# Fitting a nanobody to a DUF7455 domain

The surface this nanobody covers combines a helix face, nonpolar side chains on neighboring strands, and loops with exposed backbone. It belongs to a DUF7455 domain-containing protein from Actinomycetes.

Target sequence: MTPTLMPPPETAARPTTGERCDRCSAAAKVRILLADGAGDLVFCGHHANKYAEQLVKIAVDYVVDPEVTWRGSDMMSKN

Starting nanobody: DVQLVESGGGLVQAGGSLRLSCAASGFTGDPHMEYWGRQAPGKGREWVSGIASAIGLIAYASSVKGRFTISRDNAKNTLYLQMNNLKPEDTALYYCARIVYDPTLGRPIQYWGQGTQVTVSS

In silico complex, binder last:
């Protein structure tokens, strides 16, 4: 099966109050949108920035809580 | 040519176990992410579990957490899903997928296998 271009999920939103970082257990501040069917990842600001270079290689889009600056936004905006 | 081939599906009674395999061939680099998804008849695709080794991440959908275990054998380039305590609602076509960054296109490319059927009888 050949991959197809897909729009971001319609449920793309800032992480909710109950969502916790997929890498630790702190409150999630960044949502990483993956290709259709791959799900979403959420991270606290620390881990989102720590892994920014790796995350931009799998992300089709992202949503960041306003209290956080995510380094990956600069990497993806240069597309 | 790149290929992902799933195996290990079958018919099992509720409470039983199965181990799925996904053999990868033709890929020239490590995947940035690998995952299992499933699709039940008449339903959309559901993400089940994923692994992104470069960031030390293994994750599970809440519906399978504690029952399913994802793992990888790097030497065999094979992804596994151990499924325990299976329920009728786990019945689906299970497929593996891989995300690989294409530096020429400047974006991730997703590849899928054809899937292996899992049927859980009550």
């Amino acid at each position: 099966m050949t991959p197809t271009l897909m729009p971001p999920p319609e449920t793309a939103a800032r992480p909710t109050t109950g969502e916790r970082c997929d890498r630790c257990s702190a409150a999630a501040k960044v949502r990483i949108l993956l290709a259709d069917g791959a799900g979403d990842l959420v991270f606290c600001g620390h881990h989102a920035n720590k892994y920014a270079e790796q995350l931009v290689k799998i992300a089709v889009d992202y949503v960041v809580d306003p209290e956080v600056t995510w380094r990956g936004s600069d990497m993806m905006s240069k597309n | 040519d790149v290929q992902l081939v799933e195996s290990g599906g079958g018919l099992v009674q509720a409470g039983g176990s199965l181990r799925l395999s996904c053999a990868a061939s033709g890929f020239t680099g490590d995947p940035h992410m690998e995952y299992w998804g499933r699709q039940a008849p008449g339903k959309g695709r559901e993400w089940v579990s994923g692994i992104a080794s470069a960031i030390g991440l293994i994750a599970y959908a809440s519906s399978v957490k504690g029952r399913f275990t994802i793992s990888r054998d790097n030497a065999k380039n094979t992804l596994y899903l151990q499924m325990n305590n299976l329920k009728p609602e786990d019945t689906a076509l299970y497929y593996c997928a891989r995300i690989v960054y294409d530096p020429t296109l400047g974006r991730p490319i997703q590849y899928w296998g054809q899937g292996t059927q899992v049927t859980v009888s009550s």

Numbering runs sequentially along each chain, without an antibody scheme. The binder's CDR1 and CDR3 meet the target helix at K57 and I58 and, with framework residues R45 and W47, hold the target loop from L34 to G39. CDR2 reaches target D22, R23 and the strand residues L41 and F43.

All structures and outcomes here are computed predictions, untested by experiment.

## Variant 1: M33Y

In CDR1, binder M33 rests against target L34 and I58. Following M33Y, the binder is predicted to bind more strongly, and the substitution is kept.

Tyrosine preserves that packing, reaches target L41 and hydrogen bonds to the A38 backbone. These gains apparently outweigh the loss of the salt bridge between binder R45 and target D36.

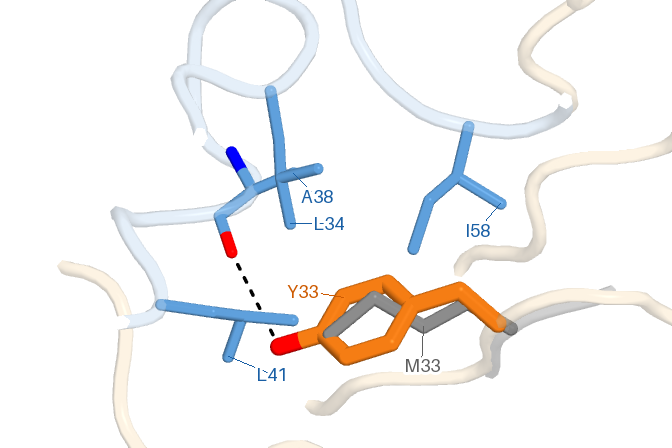
M33Y beside target L34, A38, L41 and I58, with the old side chain gray, the new one orange and target residues blue. Throughout, dashed lines are the polar contacts of just the one model drawn; a bond that most other predictions lack is treated as absent in the text.

## Variant 2: A52I

Binder A52, in CDR2, has no consistent contact with the target. For A52I, predicted binding is higher, so it joins M33Y in the best design so far.

The longer, branched side chain reaches target I58, probably filling a nonpolar gap, while binder H32 leaves that residue. The R45 salt bridge returns, and binder G56 and L57 engage target R23.

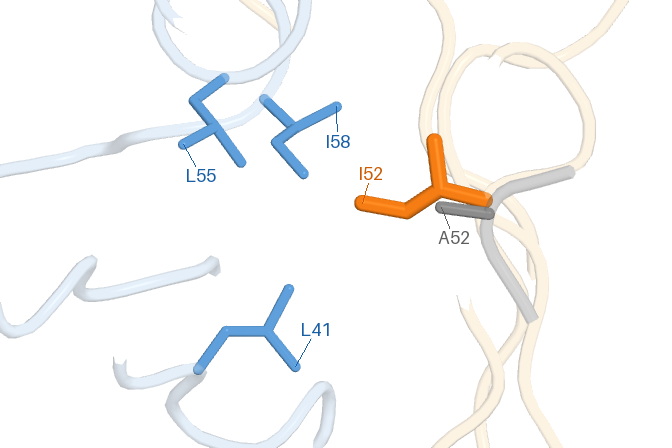
A52I with target L41, L55 and I58.

## Variant 3: L57F

Binder L57, also in CDR2, lies against target D22, R23, L41 and F43. Modelling L57F suggests poorer binding, so leucine stays.

Phenylalanine touches the same residues, leaving the decline unexplained by contacts alone.

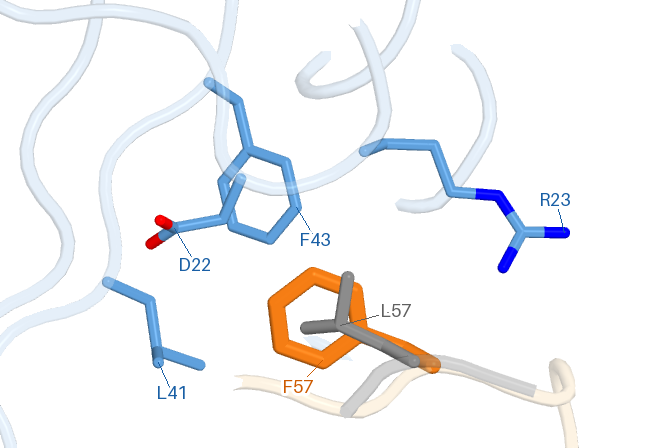
L57F with target D22, R23, L41 and F43.

## Variant 4: Y35T and P108L

Binder Y35 in CDR1 covers target G37 and A38, while P108 in CDR3 meets target I58. Following Y35T and P108L, the binder is predicted to bind far more weakly, and neither is kept.

Threonine only grazes target A38, whereas leucine contacts K57 and I58. Lost loop coverage is a plausible cause, but this pairing cannot apportion the effect.

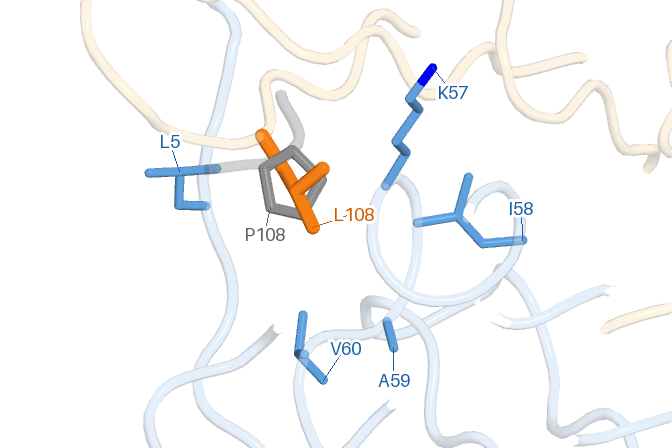
P108L near target K57, I58, A59 and V60.

## Variant 5: Y35I and P108N

The same binder residues, Y35 on the target loop and P108 on the helix, now become isoleucine and asparagine. For this pair, computed binding is lower, and both are dropped.

Isoleucine retains target A38 but not G37. Asparagine trades packing on target I58 for a hydrogen bond to the K57 backbone. Binder Y33, Y101 and Q110 also lose packing, suggesting a generally looser fit.

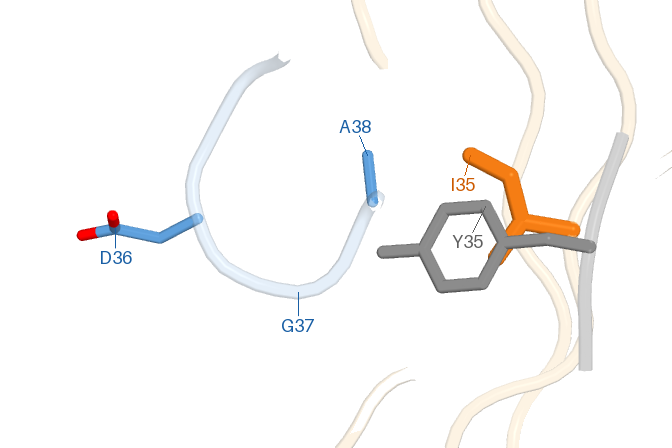
Y35I with target D36, G37 and A38.

## Variant 6: Y33M

Binder Y33 contacts target L34, A38 and I58 and hydrogen bonds to the A38 backbone. Modelling a return to methionine suggests poorer binding, so tyrosine remains.

Methionine still touches target L34 and I58 but has no hydroxyl to offer the backbone, which likely accounts for the difference. Binder L57 also loses target R23.

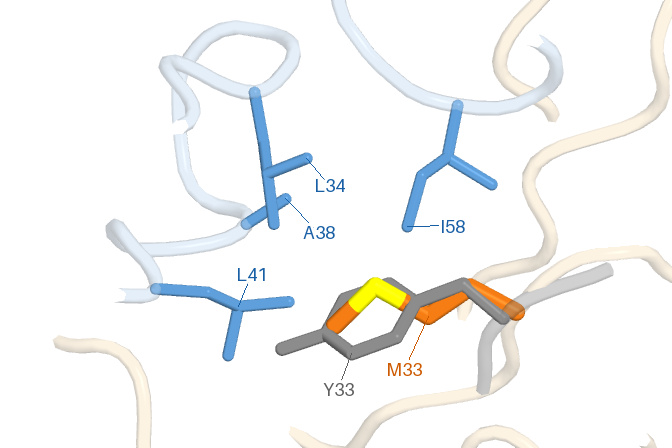
Y33M with target L34, A38, L41 and I58.

## Variant 7: A59T and G106R

Binder A59 in CDR2 only brushes target D22 and L41, and G106 in CDR3 has no regular partner. Following A59T and G106R, the binder is predicted to bind more strongly. Both enter the best design so far.

Threonine settles against target D22, and arginine lightly touches the target's terminal N79. The larger side chains may extend the edges of the interface, though neither can be credited separately.

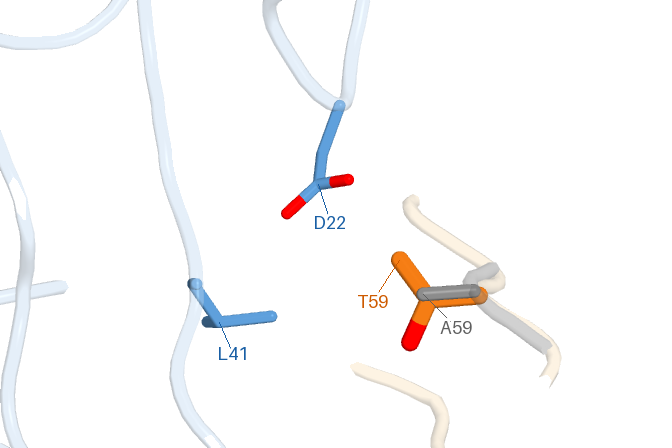
A59T with target D22 and L41.

## Variant 8: Y35T

Binder Y35, lying over target G37 and A38, now changes alone. For Y35T, predicted binding is lower, and tyrosine is retained.

Threonine scarcely reaches target A38. A broad ring probably covers this glycine-alanine stretch better than a short, branched side chain. The larger decline in variant 4 suggests that P108L carries its own cost, although the backgrounds differ.

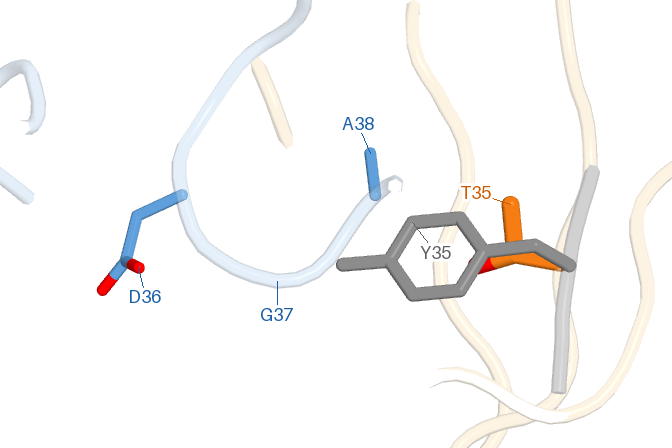
Y35T with target D36, G37 and A38.

## Variant 9: Y33H

Binder Y33 spans from target L34 and A38 in the loop to I58 in the helix. Modelling Y33H suggests poorer binding, and it is set aside.

Histidine keeps only target I58. Its smaller, more polar ring seems unable to hold the loop as well.

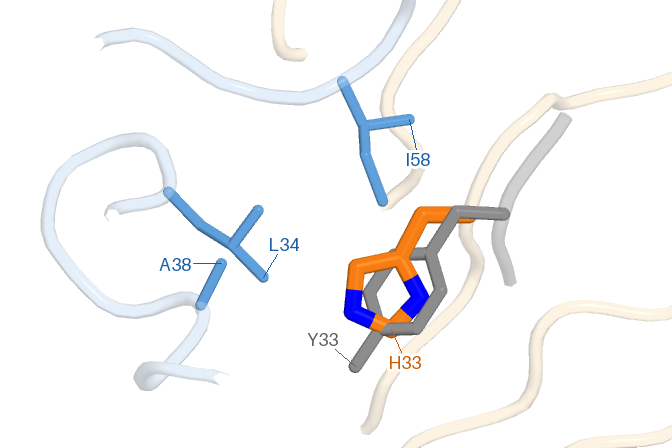
Y33H with target L34, A38 and I58.

## Variant 10: Y33N and Y101L

Binder Y33 links the target's loop and helix, while Y101 in CDR3 leans on target K57. Following Y33N and Y101L, the binder is expected to bind far more weakly. Neither carries forward.

Leucine maintains the K57 contact, but asparagine merely skims target L34, A38 and I58. The binder shifts, bringing its H32, I52 and A54 into new contacts that apparently fail to compensate. Either substitution could contribute.

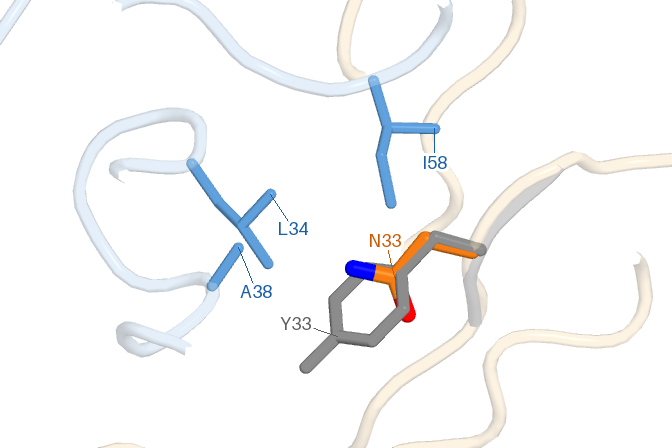
Y33N with target L34, A38 and I58, the old binder overlaid on the new pose.

## Variant 11: Y33Q

Glutamine replaces binder Y33, which combines nonpolar packing with a hydrogen bond to target A38. For Y33Q, computed binding is lower, so tyrosine stays.

Glutamine preserves the backbone bond but loses the packing, and binder I99 parts from target I58. The hydrogen bond alone appears insufficient.

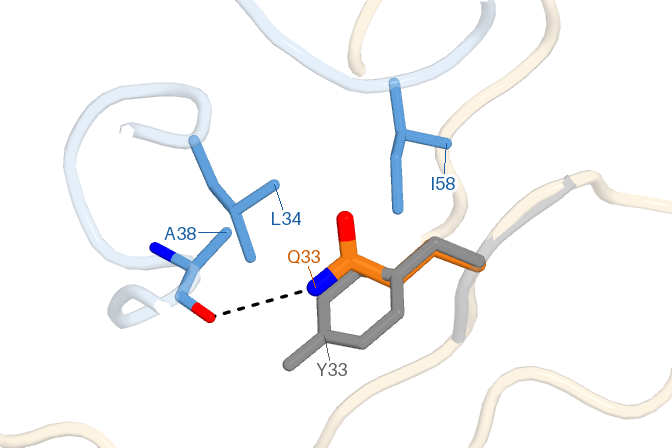
Y33Q with target L34, A38 and I58.

## Variant 12: Q110Y

In CDR3, binder Q110 touches target A35 and hydrogen bonds to the D36 backbone. Modelling Q110Y suggests poorer binding, and glutamine is retained.

Tyrosine still touches target A35 but bonds to that residue's backbone instead. The slimmer, flexible amide may suit the geometry of this loop better.

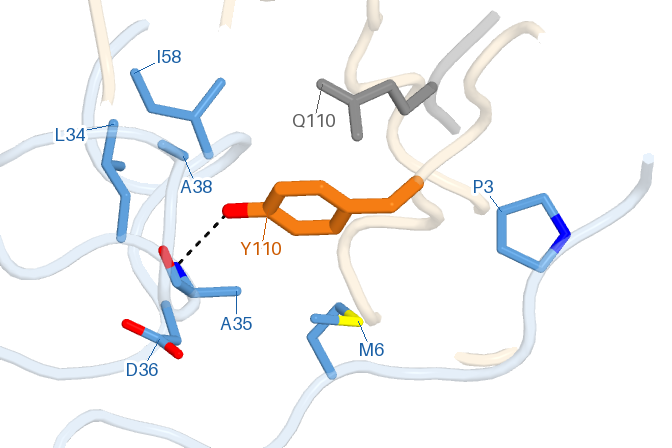
Q110Y near target L34, A35, D36 and A38.

## Variant 13: I52V and P108D

Binder I52 and P108 both press against target I58. Following I52V and P108D, the binder is predicted to bind more weakly, and both are discarded.

Valine only brushes target L41 and I58, and aspartate hardly meets K57 despite their opposite charges. The binder repositions, its H32 gaining target I58 and its Y101 losing K57. Together, the substitutions probably loosen the nonpolar fit around the helix.

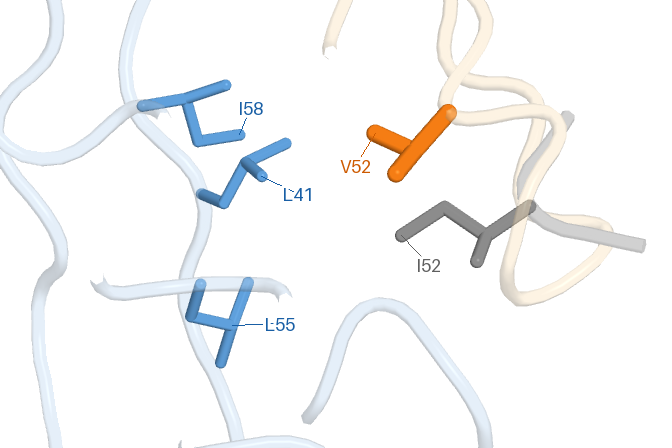
I52V with target L41, L55 and I58.

## Variant 14: Y33N

Asparagine again replaces binder Y33 against target L34, A38 and I58, this time as the sole change. For Y33N, predicted binding is far lower, and it is rejected.

Only glancing contacts remain at this position, and binder W47, L57 and T59 lose packing, although H32 gains some. Asparagine seems too short for the backbone bond and too polar to replace the ring. This substitution could by itself explain variant 10.

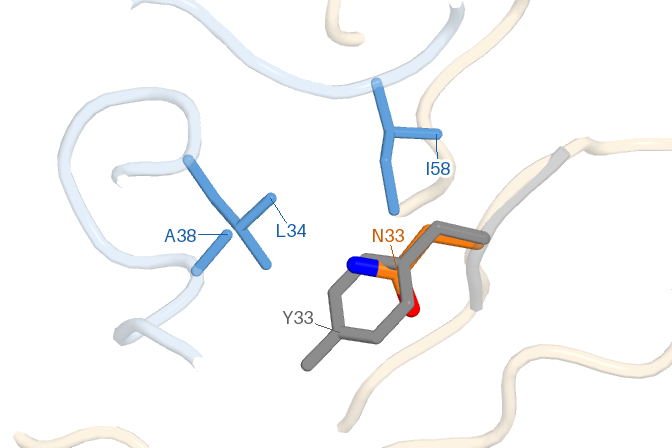
Y33N with target L34, A38 and I58.

## Variant 15: L57F

In the best design so far, binder L57 contacts target D22, R23 and F43. Modelling L57F in this background suggests poorer binding, so leucine remains.

The ring adds target L41, while binder T59 loses target D22. Since variant 3 also declines without T59, a poor fit of the rigid ring is a likelier shared cause than that lost contact.

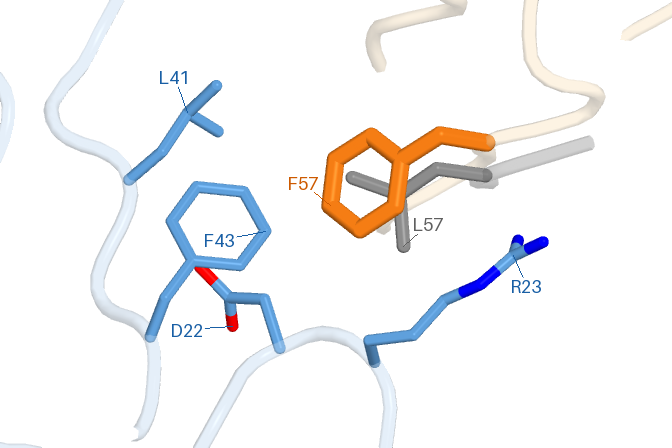
L57F with target D22, R23, L41 and F43.

## Variant 16: Y33L

Leucine takes the place of binder Y33 between target L34, A38 and I58. Following Y33L, the binder is expected to bind more weakly, and tyrosine stays.

Like methionine, leucine contacts target L34 and I58 without bonding to A38. Binder W47, Q110 and W112 find new loop contacts, but the R45 salt bridge, the W47 hydrogen bond and Y35's contact with target G37 disappear. Tyrosine at 33 may help seat this loop.

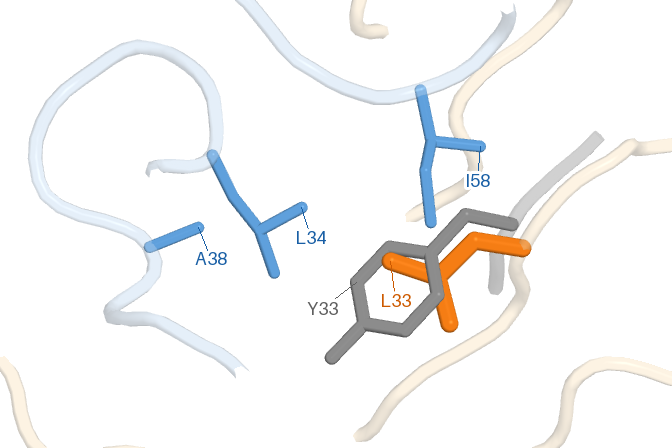
Y33L with target L34, A38 and I58.

## Variant 17: G56A

In CDR2, binder G56 hydrogen bonds through its backbone to target R23. For G56A, predicted binding is about steady, and the design keeps glycine.

Alanine makes the same bond, as is reasonable for an interaction that needs no side chain.

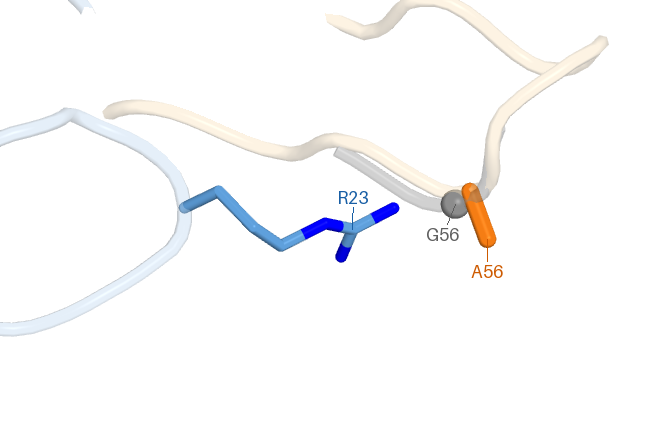
G56A with target R23.

## Variant 18: G56Y

Binder G56, the backbone partner of target R23, now becomes tyrosine. Modelling G56Y suggests essentially unchanged binding, so glycine again stays.

The bond persists and the ring adds no contact, which suggests that it points away from the target.

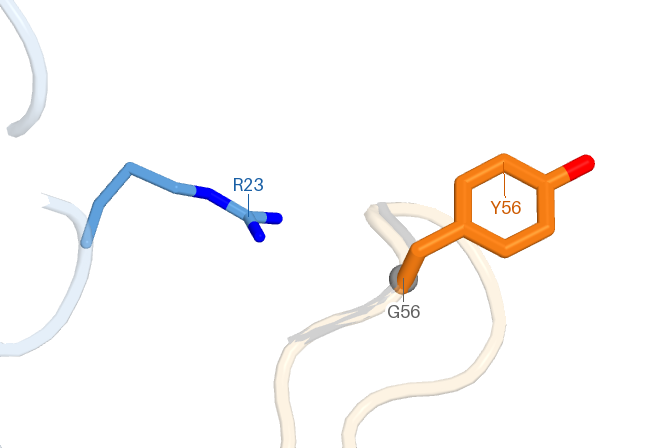
G56Y with target R23.

## Variant 19: I55F and Q110F

Binder I55 in CDR2 rests on target Y51 and Q54 and bonds through its backbone to R23; binder Q110 holds target A35 and D36. Following I55F and Q110F, the binder is predicted to bind more weakly. Neither is kept.

Binder F55 adds target F43, and F110 adds target V60 but cannot hydrogen bond to D36. Binder I52 also loses target I58. These losses may outweigh the added packing, though the substitutions cannot be judged separately.

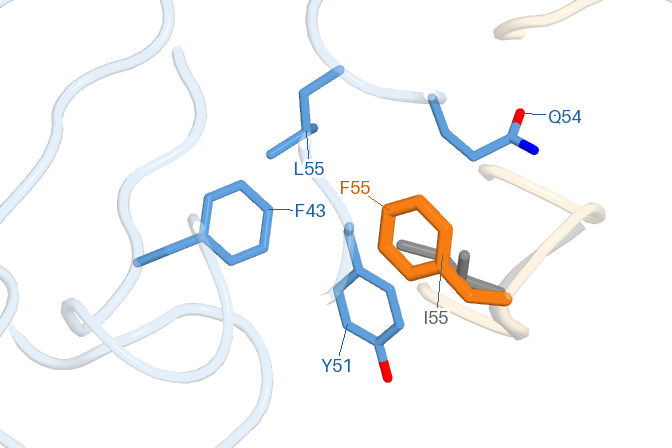
I55F with target F43, Y51, Q54 and L55, the old binder overlaid on the new pose.

## What this target wants from a binder

The best design overall is variant 7, carrying M33Y, A52I, A59T and G106R. Its interface is modelled with confidence, and its predicted binding is far stronger than that of the start.

Final nanobody: DVQLVESGGGLVQAGGSLRLSCAASGFTGDPHYEYWGRQAPGKGREWVSGIISAIGLITYASSVKGRFTISRDNAKNTLYLQMNNLKPEDTALYYCARIVYDPTLRRPIQYWGQGTQVTVSS

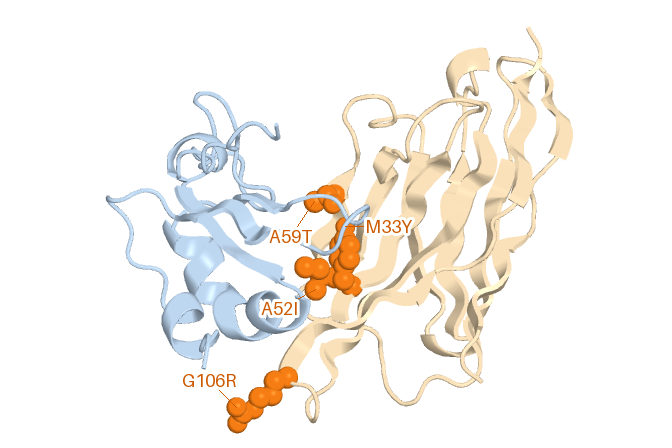
The final complex, with the target pale blue, the binder pale orange and side chains that differ from the start as orange spheres.

The predictions favor a binder that holds the target's L34 to G39 loop while surrounding I58 with nonpolar groups. Tyrosine at binder position 33 does both, its ring packing and its hydroxyl bonding to backbone. Along the loop, the favored binder residues are a broad Y35 and a hydrogen-bonding Q110, alongside the unvaried R45 and W47. At the helix, they are nonpolar I52 and probably P108, which changes only in paired substitutions.

Near target D22 and R23, the predictions prefer leucine to phenylalanine at binder position 57, while position 56 accepts small or large residues. Binder T59 and R106 are favored as a pair. The changes to avoid are those that shorten the tyrosines at 33 and 35, supply only packing or only a hydrogen bond at 33, or add aromatic bulk at 57 or 110.